# Shaping a minibinder for a DUF7684 domain

The target is a DUF7684 domain-containing protein from Cytophagia, possibly just one domain of it.

Target sequence: MKFLGTYLRTEREVYYASTKDQNWEKDLPIDNWLLVAIVDQEDEQLWEQVTEVCLNHHVTYICTLGKACEKLHDWFDESILIRRFNLGLPTDHENDFEYEPMTTWHNQFEEGFWFALNTAYDEYVDINKVICIDMTHEEHSELLSELLFKINEGGLPSD

Its site spans helices, strands and loops, mixing acidic side chains with aromatic and other hydrophobic ones. The binder has 65 residues and presents two helices joined by a loop.

Starting binder: MSIENFREILRALRDRRREFVREASKILKRFPPDPSVAREISRIIKEIWIEYFRILLEFLRRERR

Folding the sequences together gives this model.
């Protein structure tokens, strides 16, 4: 897992991993972390794997980016609910979901990354790490490093 | 309610949440991020998300009847 830097305003550390790497999940945190998932196409096997790993590691907040971000977001929401059913956890009251991870999707890549650094909070759990998981066949680590540097200098994403 | 109508409602709720996230981001860009404001925005997004889950759960229960 590659360290990209720290967002100075919230002190969130930013890391990058690609699902192309055999052991991409090795250093994934077990709490206090936010997922930035970068996804460009449907892949049921990969999505099942990534979802299970992230939920088992107690991800606090999920932000999806890329061409298939809306569909992966829906996949996470449905997986969260199905997982509760399979574990026999309560689903009858509104506060039963208070500790489940929040999900958002963002059609604008830079705006979504900025949102993950600045706006994504949980009422009960501090978010100390942002883990960018690249589920594409491309390499986004340098792009994200440059964007983090720009944001740290006070740059704002385009609408 | 038909399955097709229920899917439309779920899609509308997902789209409404996305639009709220976009509008909140526009507001926060104009003001330096204040953790208390950002926490309140996230709390509102969470309330909308919980309502979506409540409706999805009701849909799944009806499918099993």
């Amino acid at each position: 897992m590659k360290f990209l830097g720290t967002y100075l305003r919230t002190e969130r550390e930013v890391y990058y991993a690609s699902t192309k790497d055999q052991n991409w999940e090795k250093d994934l945190p077990i709490d206090n972390w936010l997922l930035v998932a970068i996804v460009d196409q449907e892949d049921e096997q990969l999505w099942e794997q990534v979802t299970e790993v992230c939920l088992n590691h107690h991800v606090t907040y999920i932000c999806t980016l890329g061409k298939a971000c809306e569909k992966l977001h829906d996949w996470f929401d449905e997986s969260i609910l199905i997982r509760r059913f399979n574990l026999g956890l309560p689903t009858d009251h509104e506060n039963d979901f208070e500790y489940e991870p929040m999900t958002t999707w963002h059609n604008q890549f830079e705006e979504g990354f900025w949102f993950a650094l600045n706006t994504a909070y949980d009422e009960y759990v501090d978010i100390n790490k942002v883990i960018c998981i690249d589920m594409t066949h491309e390499e986004h680590s340098e792009l994200l490093s440059e964007l983090l540097f720009k944001i740290n200098e006070g740059g704002l994403p385009s609408d | 309610m038909s399955i097709e109508n229920f899917r439309e409602i779920l899609r509308a709720l997902r789209d409404r949440r996305r639009e709220f996230v976009r509008e909140a981001s526009k507001i926060l860009k104009r003001f330096p991020p204040d953790p208390s404001v950002a926490r309140e925005i996230s709390r509102i997004i969470k309330e909308i998300w919980i309502e979506y889950f409540r409706i999805l759960l009701e849909f799944l229960r009806r499918e099993r009847r």

All structures and binding outcomes here come from a model, and none has been measured. Each step makes two replacements in the binder and compares the result with the baseline, the best design so far.

## Step 1

Is it true that Ser25 to Trp with Lys46 to Met would impair recognition of the target?

True, predicted recognition is impaired, and no reliable pose emerges. Ser25 only grazes the target, while Lys46 hydrogen-bonds to the backbone of the target's Glu98 and Glu100 and forms a salt bridge with its Asp122. Methionine cannot supply those bonds, and tryptophan may be too bulky.

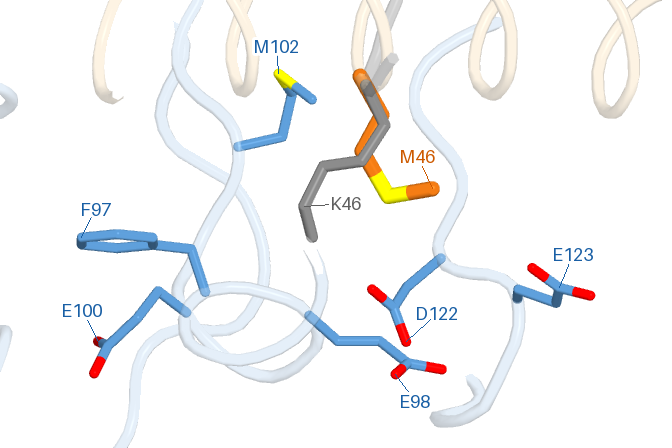
Lys46 to Met near the target's Glu98, Glu100 and Asp122, with the old side chain gray, the new one orange and target residues blue. Dashes in these pictures mark polar contacts in a single prediction; the text goes by what most predictions agree on, which may be fewer bonds.

## Step 2

Does Arg22 to Tyr with Tyr52 to Phe improve binding, or is it a liability?

It's a predicted liability, again without a dependable pose. Arg22 merely brushes the target's Glu111, and Tyr52 rests on its Asp77. Such modest contacts do not explain the loss.

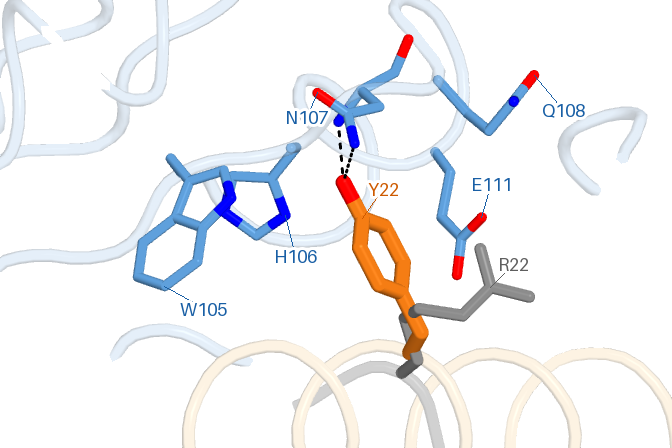
Arg22 to Tyr near the target's Trp105 and Glu111.

## Step 3

What is the net effect on binding of Arg14 to Tyr with Arg17 to Met?

A net loss is predicted, and the binder cannot be placed with confidence. In the baseline these arginines form salt bridges with the target's Asp74 and Asp77, respectively. Removing both charges probably leaves this acidic patch poorly matched.

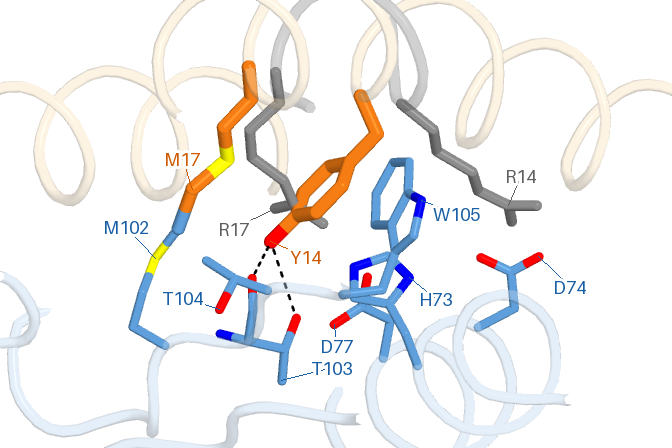
Arg14 to Tyr and Arg17 to Met near the target's Asp74, Asp77 and Trp105.

## Step 4

Can a variant with Tyr52 to Arg and Arg61 to Met out-bind the baseline?

No, it falls short in the model, with no trustworthy pose. Tyr52's packing on the target's Asp77 and Arg61's salt bridge with its Asp92 are both at stake, but the cause is unclear.

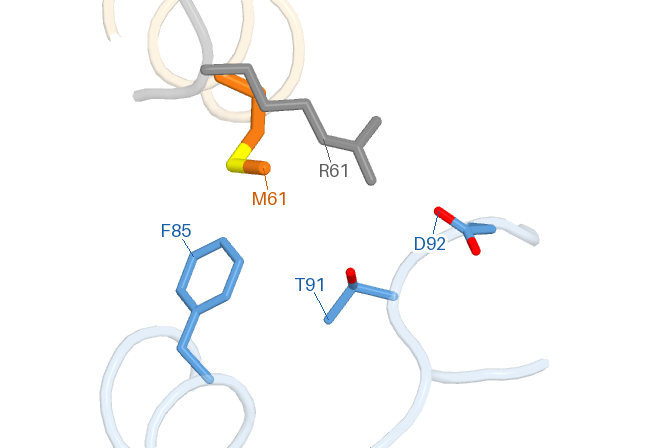
Arg61 to Met, laid onto the earlier design's pose, near the target's Phe85, Thr91 and Asp92.

## Step 5

What do Glu51 to Ser and Leu57 to Ala do to the strength of the complex?

They greatly strengthen it in the prediction, and this variant becomes the baseline. Position 51 has no stable contact before or after. Leu57 lies against the target's Leu81, Phe85 and Thr91, whereas alanine touches only Leu81. Meanwhile the binder's Arg54 reaches the target's Phe97, and its Leu60 reaches Phe85. A smaller residue may let the helix settle better, and shedding a negative charge may also help on this acidic surface.

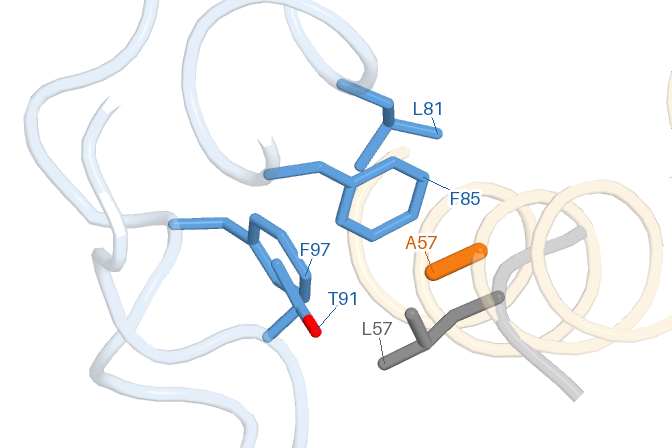
Leu57 to Ala near the target's Leu81, Phe85 and Thr91.

## Step 6

Ser25 to Gln with Trp49 to His would impair recognition. True?

Not true; predicted recognition improves, and both replacements join the baseline. Serine hydrogen-bonds only to the target's Glu111, while the longer glutamine also bonds to Thr119 and lies against Trp114 and Phe115. His49 keeps tryptophan's contact with the target's Met102 but loses its hydrogen bonds to Asp77 and Thr103. Glutamine's reach is a plausible source of the gain, though it is not tested alone.

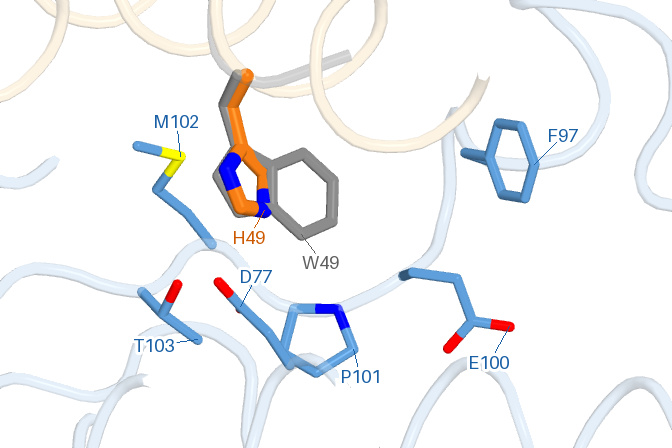
Trp49 to His near the target's Asp77, Met102 and Thr103.

## Step 7

Does Arg11 to Ile with Arg43 to Gln help binding or hinder it?

Neither; it's predicted to be neutral, so the baseline stands. Position 11 makes no lasting contact, and either residue at 43 just skims the target's Glu123. These peripheral charges appear dispensable.

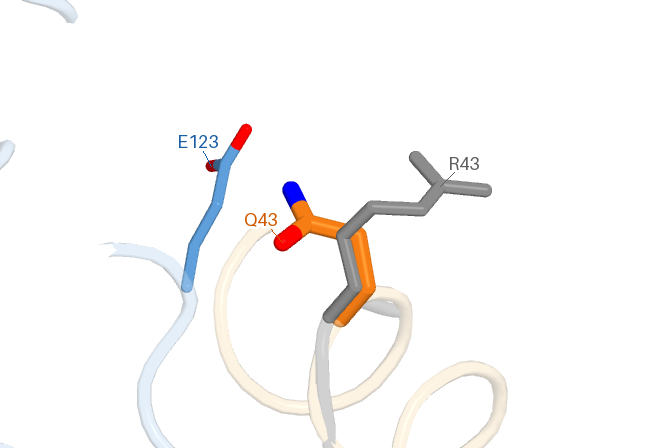
Arg43 to Gln near the target's Glu123.

## Step 8

What is the net effect of Arg18 to Lys with Phe53 to Met?

A net gain in predicted binding, and the pair is carried forward. Lys18 still lies on the target's Trp105 and adds a hydrogen bond to its backbone. Met53 meets the same target residues as phenylalanine: Asp77, Ile80, Leu81 and Phe97. Its flexible chain may fit them more comfortably, and the binder's nearby His49 gains a hydrogen bond to the target's Asp77.

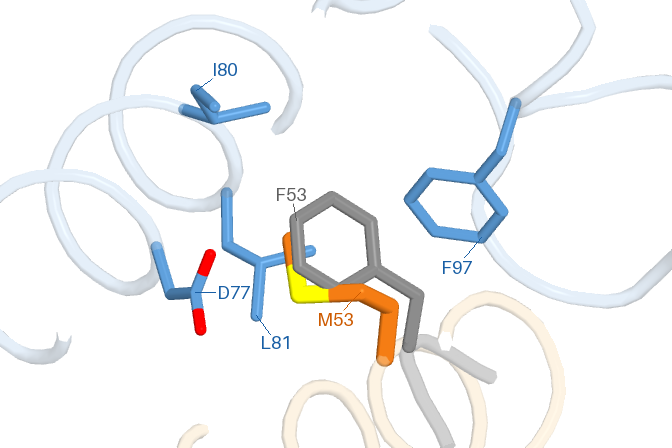
Phe53 to Met near the target's Asp77, Ile80, Leu81 and Phe97.

## Step 9

Can Arg54 to Lys with Arg61 to Lys out-bind the baseline?

No, the model has them tied, and the baseline stays. Lys54 loses a hydrogen bond to the backbone of the target's Asp92 but still lies against His93 and Phe97. Lys61 reproduces arginine's contacts, including the salt bridge to the target's Asp92.

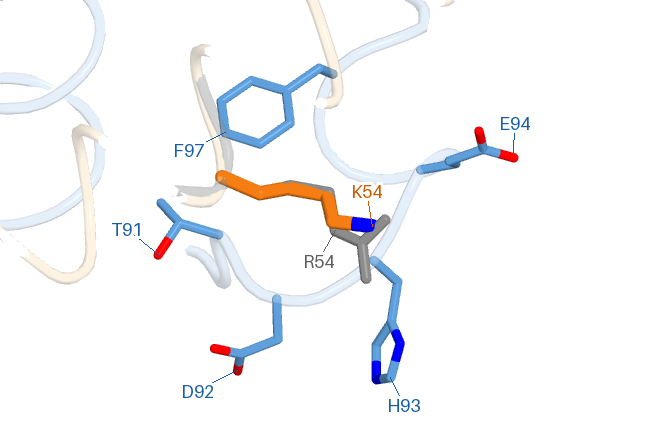
Arg54 to Lys near the target's Asp92, His93 and Phe97.

## Step 10

What do Lys18 to Asn and Ser42 to Asp do to the strength of the complex?

They weaken the modelled complex and are dropped. The shorter Asn18 loses the bond to the backbone of the target's Trp105. Asp42 trades serine's bonds to the backbone of the target's Thr119 and Tyr121 for one to Tyr61. Unlike serine, a charged aspartate cannot donate a side-chain hydrogen bond, which may contribute.

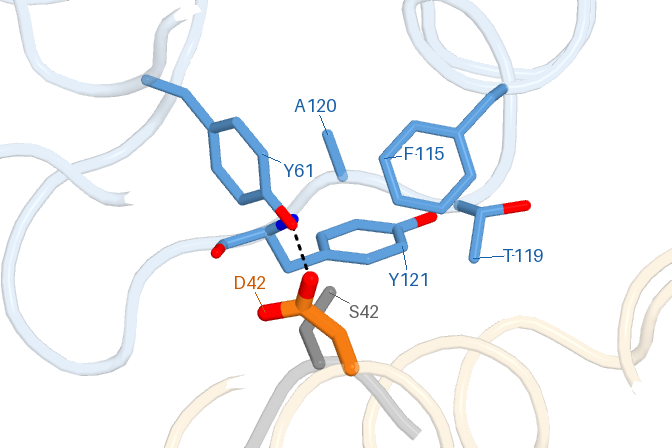
Ser42 to Asp near the target's Tyr61, Thr119 and Tyr121.

## Step 11

Is it true that Pro35 to Glu with Leu60 to Arg would impair recognition?

Not true; predicted recognition stays steady, and the baseline is retained. Glu35 rests on the target's Tyr121, which proline hardly reaches. Arg60 preserves leucine's packing on the target's Leu81 and Phe85 and adds a salt bridge with Glu78. Contacts lost at the binder's Met53 and Ala57 may offset these additions.

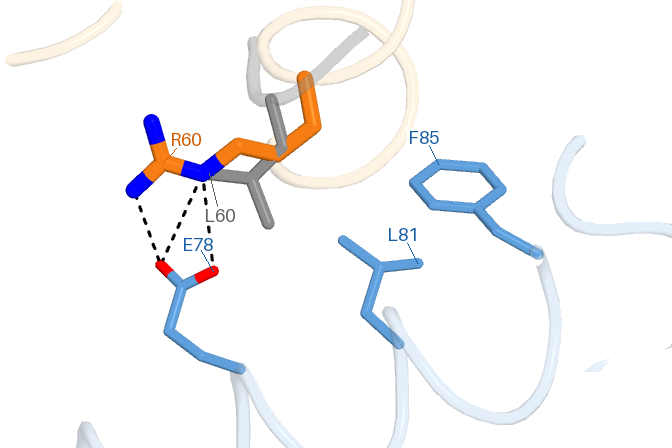
Leu60 to Arg near the target's Glu78, Leu81 and Phe85.

## Step 12

Is Arg14 to Lys with Leu56 to Trp an improvement or a liability?

Neither; the prediction is neutral, and neither is kept. Lys14 maintains salt bridges with the target's Glu70 and Asp74, so either positive side chain seems to serve. Trp56 spreads from the target's Leu81 onto Asp77 and Glu78, but the binder's Ala57 loses contact with Leu81 and Phe85.

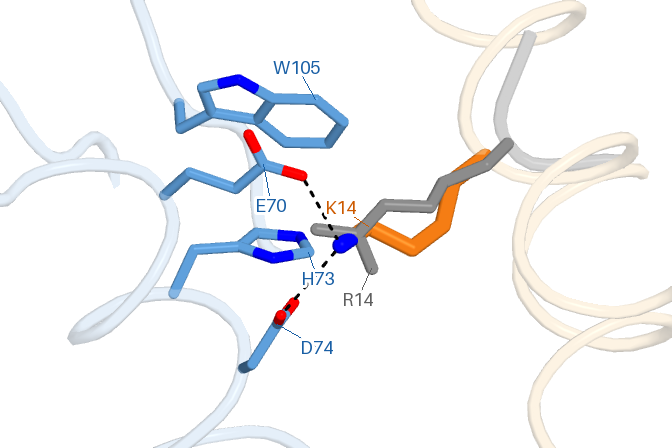
Arg14 to Lys near the target's Glu70, Asp74 and Trp105.

## Step 13

What is the net effect of Arg54 to Met with Arg61 to Gln?

No net effect is predicted, leaving the baseline unchanged. Both positions lose their polar bonds to the target's Thr91 and Asp92 loop, yet Met54 still covers the target's His93 and Phe97, and Gln61 its Phe85. Packing seems to matter more than charge here, so the salt bridge alone is unlikely to explain step 4.

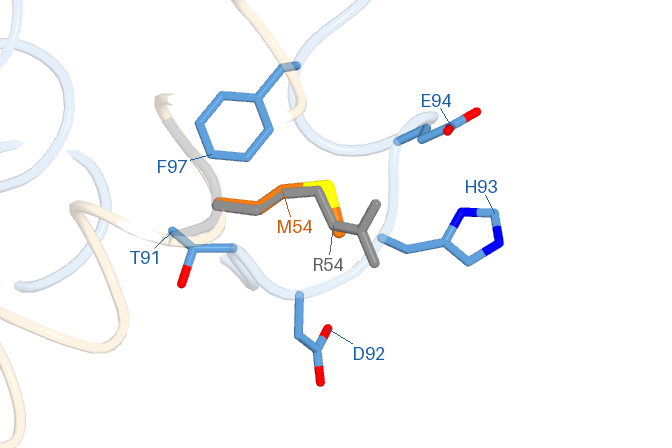
Arg54 to Met near the target's Asp92, His93 and Phe97.

## Step 14

Can a variant with Ala57 to Trp and Arg61 to Tyr out-bind the baseline?

No, it is predicted to fall short and is set aside. Trp57 adds the target's Phe97 to alanine's contacts, now Leu81, Phe85 and Thr91. Tyr61 retains only the target's Phe85, as the tolerated glutamine does. That points tentatively to bulk, especially at 57.

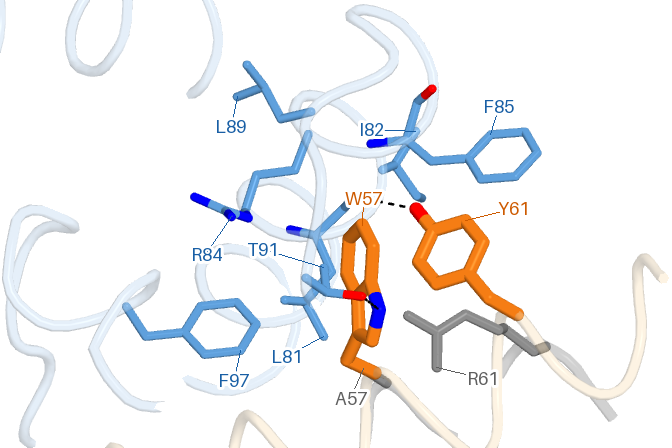
Ala57 to Trp and Arg61 to Tyr near the target's Leu81, Phe85 and Thr91.

## Step 15

What do Lys46 to Phe and Met53 to Phe do to the strength of the complex?

They weaken it in the model and are discarded. Phe46 still lies on the target's Glu98 and Met102 but forfeits the backbone bonds and the Asp122 salt bridge. Phe53 keeps methionine's partners, yet the binder's His49 loses its bond to the target's Asp77, reversing a gain from step 8. Either replacement could be responsible.

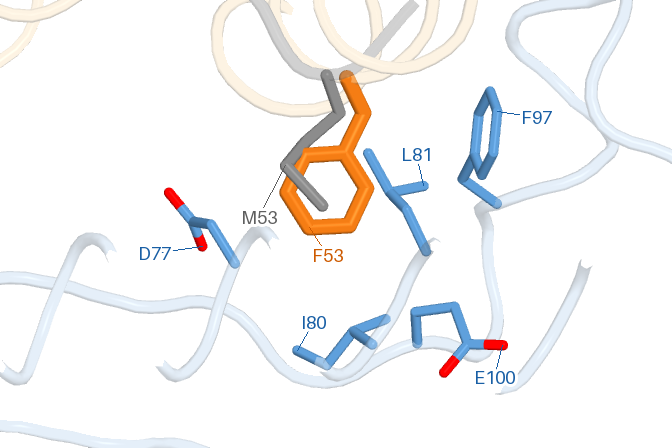
Met53 to Phe near the target's Asp77, Ile80, Leu81 and Phe97.

## Step 16

Pro35 to Phe with Met53 to Asn would impair recognition. True?

True, predicted recognition is severely impaired, and the baseline holds. Phe35 lies against the target's Arg9 and Thr10, while proline only grazes Tyr121. Asn53 keeps the target's Phe97 but loses Asp77, Ile80 and Leu81. A short polar side chain probably leaves this largely hydrophobic patch unfilled.

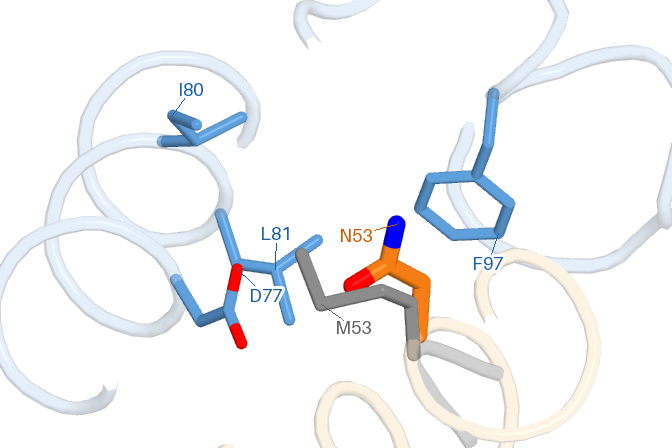
Met53 to Asn near the target's Asp77, Ile80, Leu81 and Phe97.

## Step 17

Does Ile50 to Val with Ala57 to Val improve binding, or is it a liability?

It's a liability in the prediction and is not kept. Both positions retain their partners, but the binder's Arg54 loses its hold on the target's Asp92 and His93. Valine's branch may crowd position 57, consistent with leucine and tryptophan there, and valine also suits helices less well.

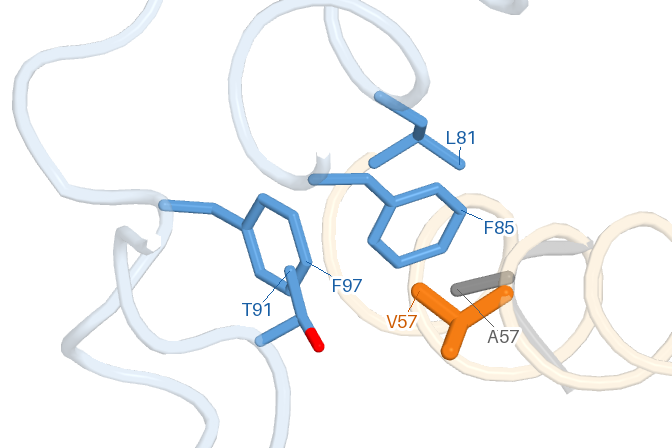
Ala57 to Val near the target's Leu81, Phe85 and Thr91.

## Step 18

What is the net effect of Arg39 to Trp with Leu56 to Val?

A large net loss in predicted binding, so the baseline remains. Trp39 stays on the target's Tyr121 and reaches Glu123 but gives up the salt bridge with Asp126. Val56 still touches the target's Leu81, while the binder's Ala57 loses Phe85. The missing charge and shorter side chain may both matter, though the contacts hardly explain so large a drop.

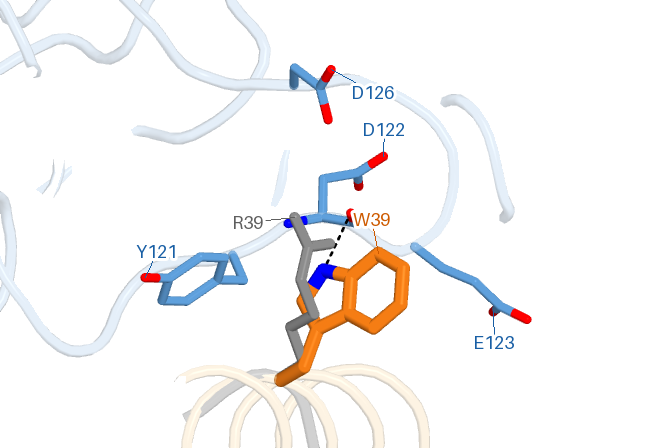
Arg39 to Trp near the target's Tyr121, Glu123 and Asp126.

## Step 19

Can Tyr52 to Gln with Ala57 to Ser out-bind the baseline?

No, it ties in the prediction and is not adopted. Gln52 gives up tyrosine's faint contact with the target's Asp74 and Asp77. Ser57 exchanges alanine's packing for a hydrogen bond to the backbone of the target's Thr91. Small size seems to count for more than hydrophobicity here.

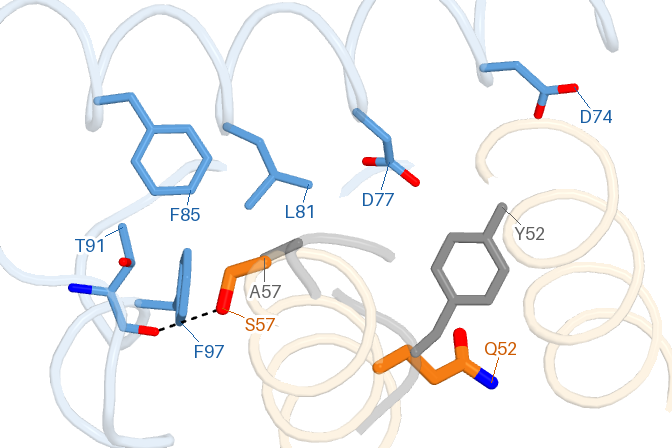
Ala57 to Ser and Tyr52 to Gln near the target's Asp77, Leu81 and Thr91.

## Which design comes out best?

The design from step 8 does, with a confidently modelled interface and far better predicted binding than the start. It carries Arg18 to Lys, Ser25 to Gln, Trp49 to His, Glu51 to Ser, Phe53 to Met and Leu57 to Ala.

Final binder: MSIENFREILRALRDRRKEFVREAQKILKRFPPDPSVAREISRIIKEIHISYMRILAEFLRRERR

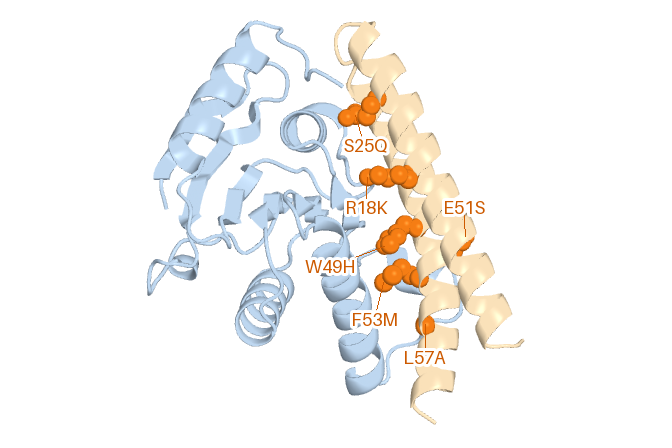
The whole final complex, with the target pale blue, the binder pale orange and side chains that differ from the start as orange spheres.

## What does this target want from a binder?

Because replacements come in pairs, single-position preferences are inferences. On the binder's first helix, the predictions favor a positive charge at 14 facing the target's Glu70 and Asp74, with Arg17 beside it. They also favor Lys18 against the target's Trp105 and Gln25 reaching its Glu111 and Thr119.

On the second helix, they favor Arg39 and Lys46 for the target's Asp126 and Asp122, Ser42 for backbone hydrogen bonds, and His49 near its Asp77. The target's hydrophobic stretch of Ile80, Leu81, Phe85 and Phe97 is best matched by flexible Met53, a residue larger than valine at 56, and alanine or serine at 57. Positions 54, 60 and 61 tolerate several long side chains that preserve packing.

The predictions argue against bulk or branching at 57, a short polar residue at 53, aspartate at 42, and stripping the positive charges from 14, 17, 39 or 46.